Target, the C-terminal domain-containing protein of the Activator of Hsp90 ATPase homologue 1/2-like type from Bacteroidota: MIHRIVEKSIMIHVKPEIVWQVFTNARLTRQMGGEYVTDWKTGSAFGWKGLDGRMYTNGKILDLVPGKMIRHDLLNDCNSKEQTAVITYHFHEKQGSTLLQAREEIMYAVTEKQYREVSQGWNAALEAVKQIAEANNIP

Starting binder, a 116-residue nanobody (VHH), numbered sequentially along the chain: QVQLVESGGGLVRTGGSLRLSCAASGSASTIQITKWYRQAPGLQREWIATIRKNGATEYASSVEGRFTGSRENEETVYLYLNNLEPEDTAVYYCEVITPHLGLQYWGQGTQVTVSS

A model of the two together, with the target as the first chain:
């Protein structure tokens, strides 16, 4: 059951293919402090592994359109299949730039403070993607 | 958008105990994992404990059985240091990880000194 939705976007001044690589190319992703562990197929595991080699998040790919969209969930860390969130990234081309949208569907009740904190977290994450993508705009 | 402050360090004799605290502010409710590290003079930073949001814990073999981590609430995690030895002397750091593209945040550290 969706309780709240956070939707944030950022304009990144490089093509979507480069922004996509920040998610999928470990050499770029590691500049954010880790990498995704997945085979990039719908239904597969989708978790964040830190530079220390340990898994920090657990989830599955729910839908994937290569170069355009990633939809995945986050699961509770205990022995449950309870979704705590569903996250969708859209990579929209805008005349040589990318509008990156992140949407989080929060599956639990949150206070206004908690909601603001999730929003702040997304702003920080999208800014990190922008910095890496723009710094690595080399064909 | 998380700021961390470690506290609870100090000078203690061999065999003594301390309780360290990792206090988060900002986007604290988004924290999924809190980790403890230590760094003795001239050595590399060493992972010692992990406390997950659900309360699950994991420890390095060097401290297992002596150190215990617990989550008090969304903002605060404790690390109980028992049966301290001089080789436990180090600056202790906490690190937190959030689910938003795995972003990580660090504190400034708290000094623990164990005398004979």

The target site includes a helix running through K113, E117 and A125, a hydrophobic patch around F23, M32 and Y36, and a loop carrying D52, R54 and Y56. The binder starts with CDR1 against the helix and Y56, CDR2 against the loop, and CDR3 reaching into the patch. All structures and outcomes here are computed, not measured, and may be mistaken. Each variant is built on the baseline, the best design up to that point, and compared with it.

L103F changes a CDR3 leucine that rests on the target's A124 and A125. The variant ranks lower. No reliable pose emerges, so the phenylalanine's contacts are unknown, but a rigid ring may fit this stretch of helix less well than leucine.

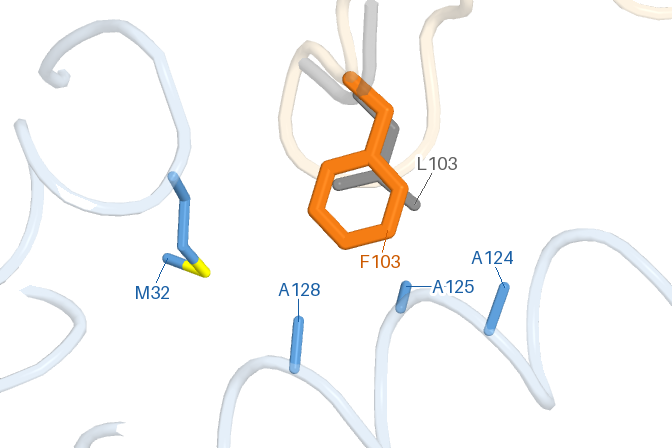
L103F beside the target's M32, A124, A125 and A128, with the old side chain gray, the new one orange and target residues blue. Each close-up shows one of several predicted models, with close polar atoms joined by dashes; the discussion ignores those that don't recur across predictions.

I33A/Q104P replaces a CDR1 isoleucine lying against the target's Y56 and a CDR3 glutamine that hydrogen-bonds to the backbone of the target's G33. The ranking is essentially unchanged, and the baseline stays. Alanine still reaches Y56, and proline sits against the target's M32 and G33. The binder's R52 gains contact with Y56 while its K35 loses a hydrogen bond there, so gains and losses may cancel.

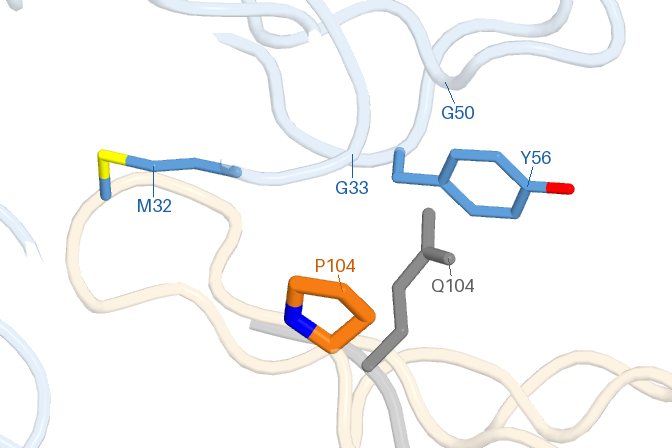
Q104P with the target's M32, G33, G50 and Y56.

Q104R alters that glutamine by itself, again giving up the side chain that bonds to the target's G33. The calculation strongly disfavors it and finds no dependable pose. A long, charged arginine may be hard to accommodate so close to the target's backbone.

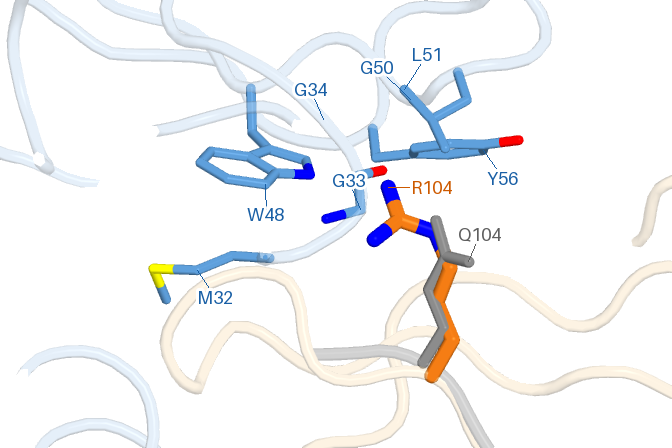
Q104R, laid onto the earlier design's pose, with the target's M32, G33, W48 and Y56.

Y105I replaces a CDR3 tyrosine that only grazes the target's A124. It ranks lower, and its placement on the target is uncertain. Losing so faint a contact does not explain the result.

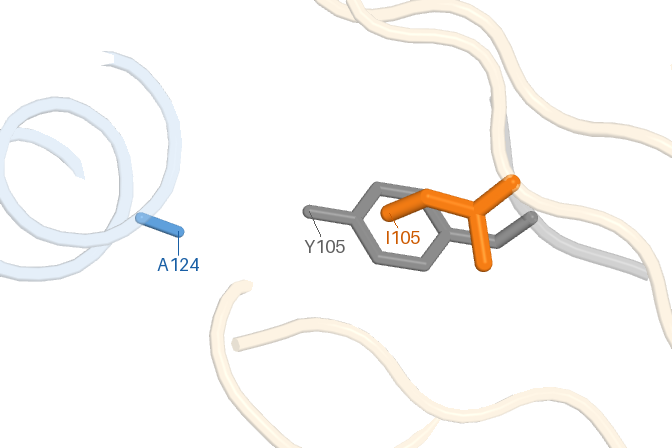
Y105I next to the target's A124.

Y105M tries a flexible, unbranched side chain in place of the same tyrosine near the target's A124. This too is disfavored, again without a trustworthy pose. Since both replacements fare poorly, the ring may help support the binder's own CDR3.

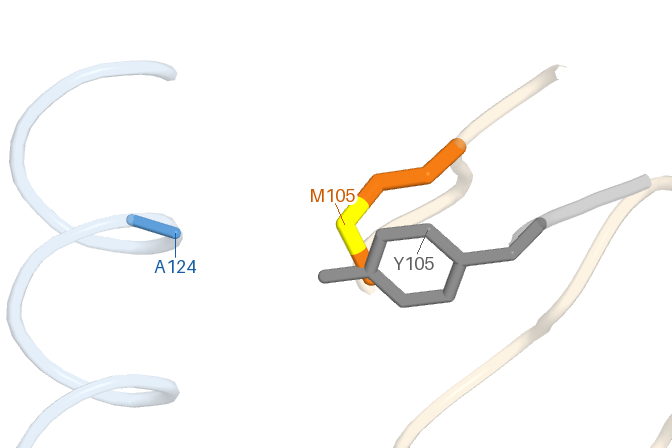
Y105M next to the target's A124.

Q32E/I33A changes neighboring CDR1 residues: Q32 has no stable target contact, and I33 leans on the target's Y56. The pair ranks higher and becomes the baseline. E32 brushes the target's Y56 and T57, A33 keeps the Y56 contact, and the binder's R52 now packs there too. R52 did this in the earlier I33A variant, so alanine probably makes room for it, but neither change is tested alone.

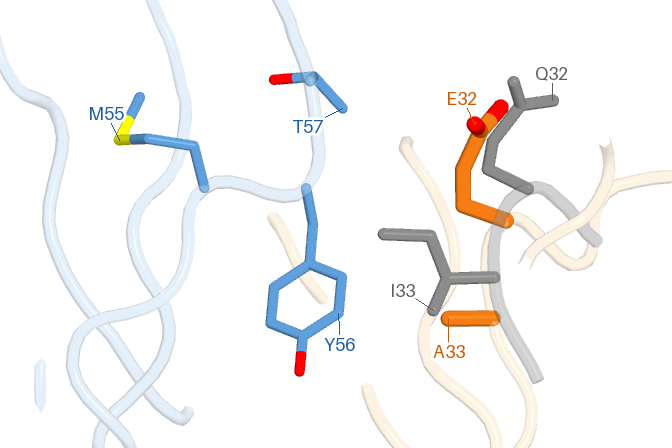
Q32E and I33A with the target's M55, Y56 and T57.

I97V shortens a CDR3 isoleucine that also lies against the target's Y56. It ranks about level and is not kept. Valine still touches the ring, and the binder's Q104 gains packing on the target's G33. The extra carbon of isoleucine appears dispensable.

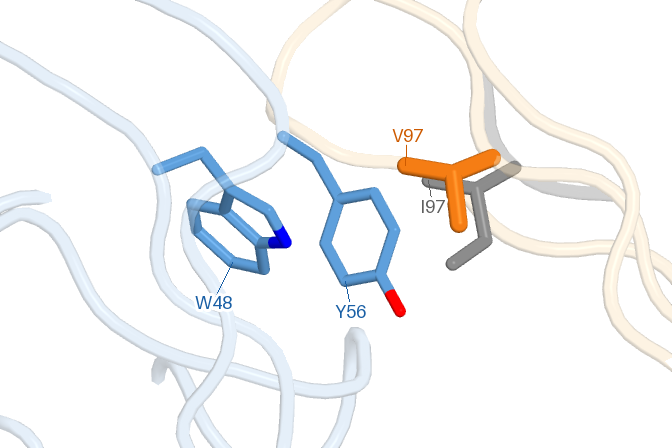
I97V with the target's W48 and Y56.

S27L/E58Y/L101Y alters each CDR. S27 hydrogen-bonds to the target's Q120 and E117 backbone, E58 forms a salt bridge with its R54, and L101 sits among its F23, M32, Y36, Y89 and A125. The calculation favors the combination, which becomes the baseline. L27 only skims E117, and Y58 packs against R54, a common pairing of tyrosine and arginine. Y101 stays in the patch, reaches V129 and hydrogen-bonds to the target's V22 backbone. The binder's L103 and Y105 gain packing, while its E74 and H100 lose hydrogen bonds. This variant cannot show which change is responsible.

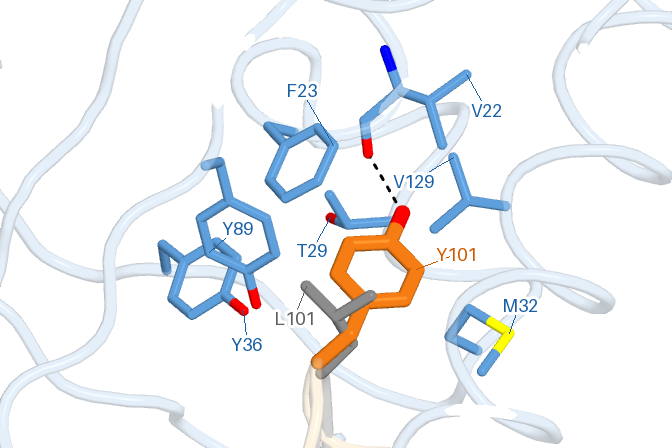
L101Y among the target's V22, F23, M32, Y36, Y89 and V129.

P99L replaces a CDR3 proline in contact with the target's L74. The result ranks lower. Leucine touches the same residue, while the binder's L103 and Y105 lose the packing they had gained. The target's D77 forms a salt bridge with the binder's R52 but also comes near its like-charged E32. Leucine may give up proline's hold on the loop without adding a useful contact of its own.

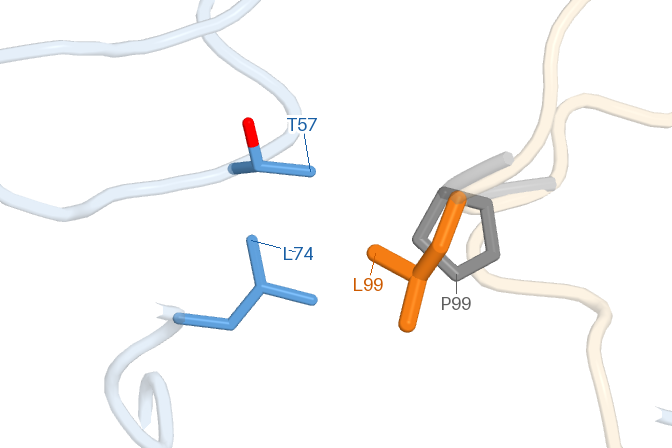
P99L with the target's T57 and L74.

L27S/Y101L/Q104G restores two starting residues and removes a side chain. In the baseline, L27 skims the target's E117, Y101 occupies the hydrophobic patch, and Q104 rests on the target's M32. The variant is disfavored. S27 packs on E117 and L101 refills the patch, but G104 makes no lasting contact. The binder also loses A28's backbone hydrogen bond to E117 and E75's salt bridge with K113. Glycine may loosen CDR3, though the changes cannot be separated here.

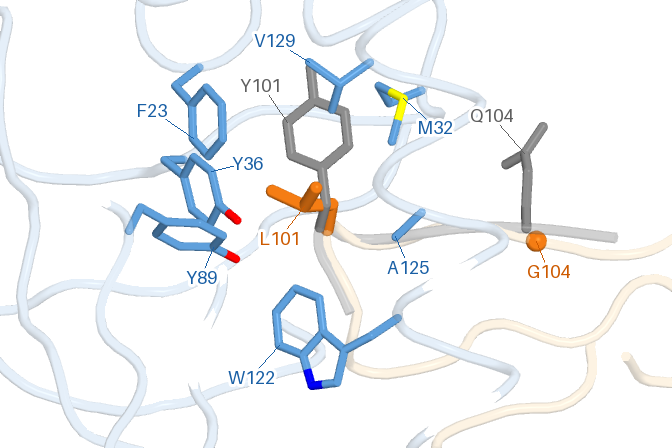
Y101L and Q104G with the target's F23, M32, Y36, Y89, W122 and A125.

P99R returns to the proline that touches the target's L74. It ranks higher and is carried forward. Arginine keeps that contact and adds a salt bridge with the target's E104 and a hydrogen bond to its Y108. The likely advantage is a side chain that packs with its nonpolar stem and reaches polar partners with its charged tip, which neither proline nor leucine can do.

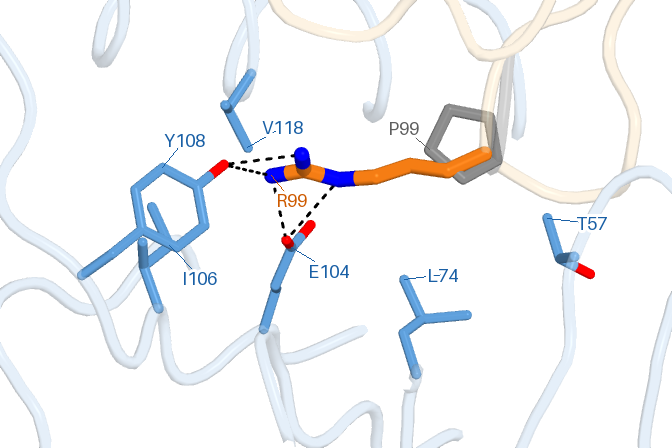
P99R with the target's L74, E104, Y108 and V118.

S29I changes a CDR1 serine that packs on the target's Q114 and hydrogen-bonds to E117 through both side chain and backbone. The ranking barely moves, so serine stays. Isoleucine retains the backbone bond and lies against the target's Y108, Q114 and E117. The added packing seems to offset the lost hydroxyl.

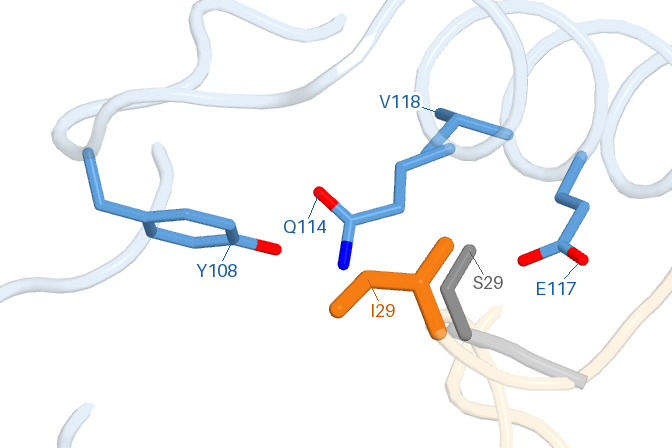
S29I with the target's Y108, Q114, E117 and V118.

A28G/Y101H changes a CDR1 alanine that just reaches the target's E117, along with the tyrosine in the hydrophobic patch. The pair ranks lower. G28 remains marginal, while H101 keeps the bond to the target's V22 backbone and adds one to Y36, but no longer packs on V22. Histidine may be too polar for these surroundings, or glycine may make CDR1 too flexible.

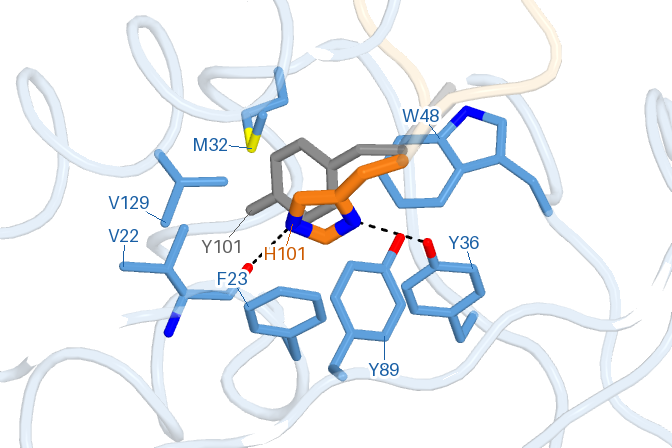
Y101H among the target's V22, F23, M32, Y36 and V129.

I97D puts an acid in place of the isoleucine against the target's Y56. It ranks far lower. Aspartate hardly reaches the ring, and the binder's R99 loses its packing on the target's L74. Small gains elsewhere do not compensate. Given that valine is tolerated, the likely cost is a poorly solvated charge where nonpolar contact is needed.

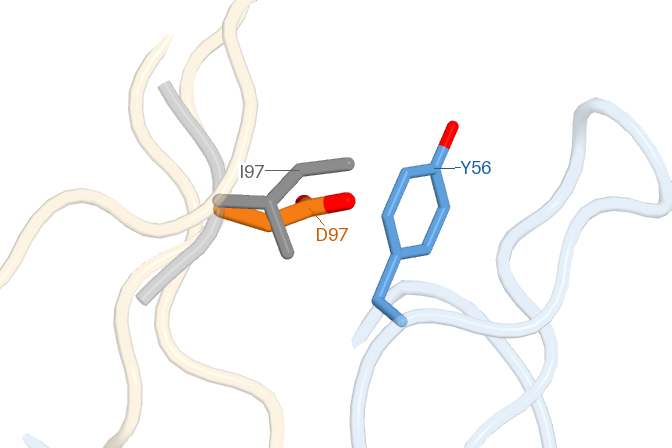
I97D next to the target's Y56.

Y101L, now alone, replaces the tyrosine that bonds to the target's V22 backbone and packs on V22, F23, M32, Y36 and V129. The calculation favors it, and it becomes the baseline. Leucine contacts the target's F23, M32, Y36 and A125, while the binder's L103 loses contact with M32. The contacts do not make the gain obvious, but the patch may suit a compact, nonpolar side chain better than a polar ring. This suggests that S27L or E58Y drove the earlier improvement, and that L27S or Q104G caused the later drop, although both variants lacked R99.

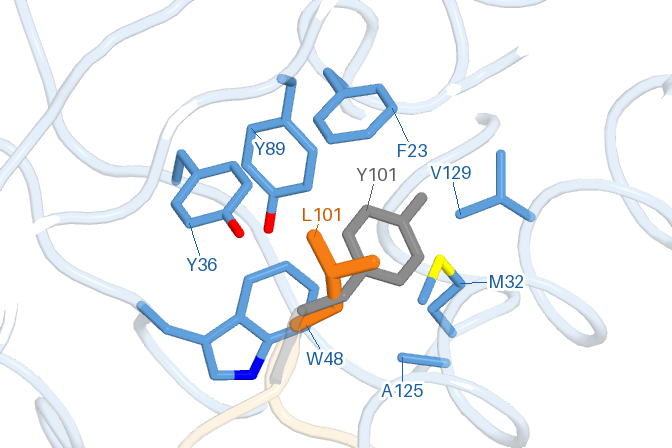
Y101L among the target's F23, M32, Y36, Y89 and A125.

This is the best design overall. It carries S27L/Q32E/I33A/E58Y/P99R, ranks far higher than the start and has a confidently predicted interface.

Final sequence: QVQLVESGGGLVRTGGSLRLSCAASGLASTIEATKWYRQAPGLQREWIATIRKNGATYYASSVEGRFTGSRENEETVYLYLNNLEPEDTAVYYCEVITRHLGLQYWGQGTQVTVSS

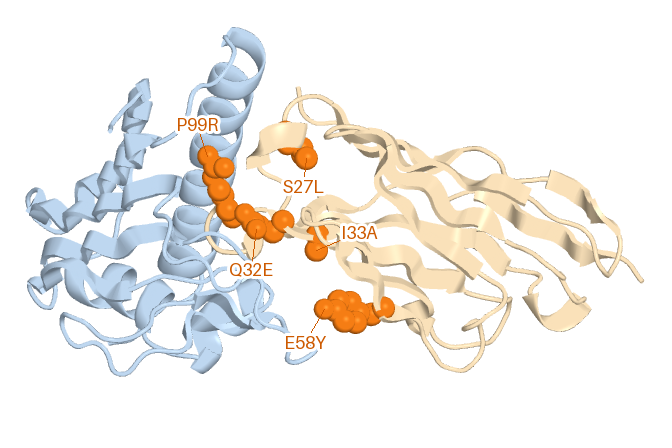
The final complex, with the target pale blue, the binder pale orange and side chains that differ from the start as orange spheres.

The predictions favor a binder anchored through CDR3. Position 101 does best with leucine in the target's F23/M32/Y36 patch, and position 99 with arginine reaching past the target's L74 to E104 and Y108. The binder's H100, never varied, also hydrogen-bonds to that glutamate and to W122. Position 97 suits isoleucine or valine against the target's Y56, and leucine at 103 and tyrosine at 105 are best retained.

Around the target's loop, the favored design has E32, A33 and Y58, which like L27 are supported only in combination. Its K35 and R52 pair with the target's D52 and D77, and its E75 with the target's K113. Along the helix, CDR1 bonds to E117 through its backbone, and position 29 accepts serine or isoleucine.

The calculation most strongly disfavors aspartate at binder position 97 and arginine at 104. It also argues against leucine at 99, phenylalanine at 103, and isoleucine or methionine at 105. Glycine at 28 or 104 and histidine at 101 are suspect, but appear only alongside other changes. Extra hydrogen bonds alone are a poor guide here: the predictions favor charge where it meets a partner and compact nonpolar side chains where the target is hydrophobic.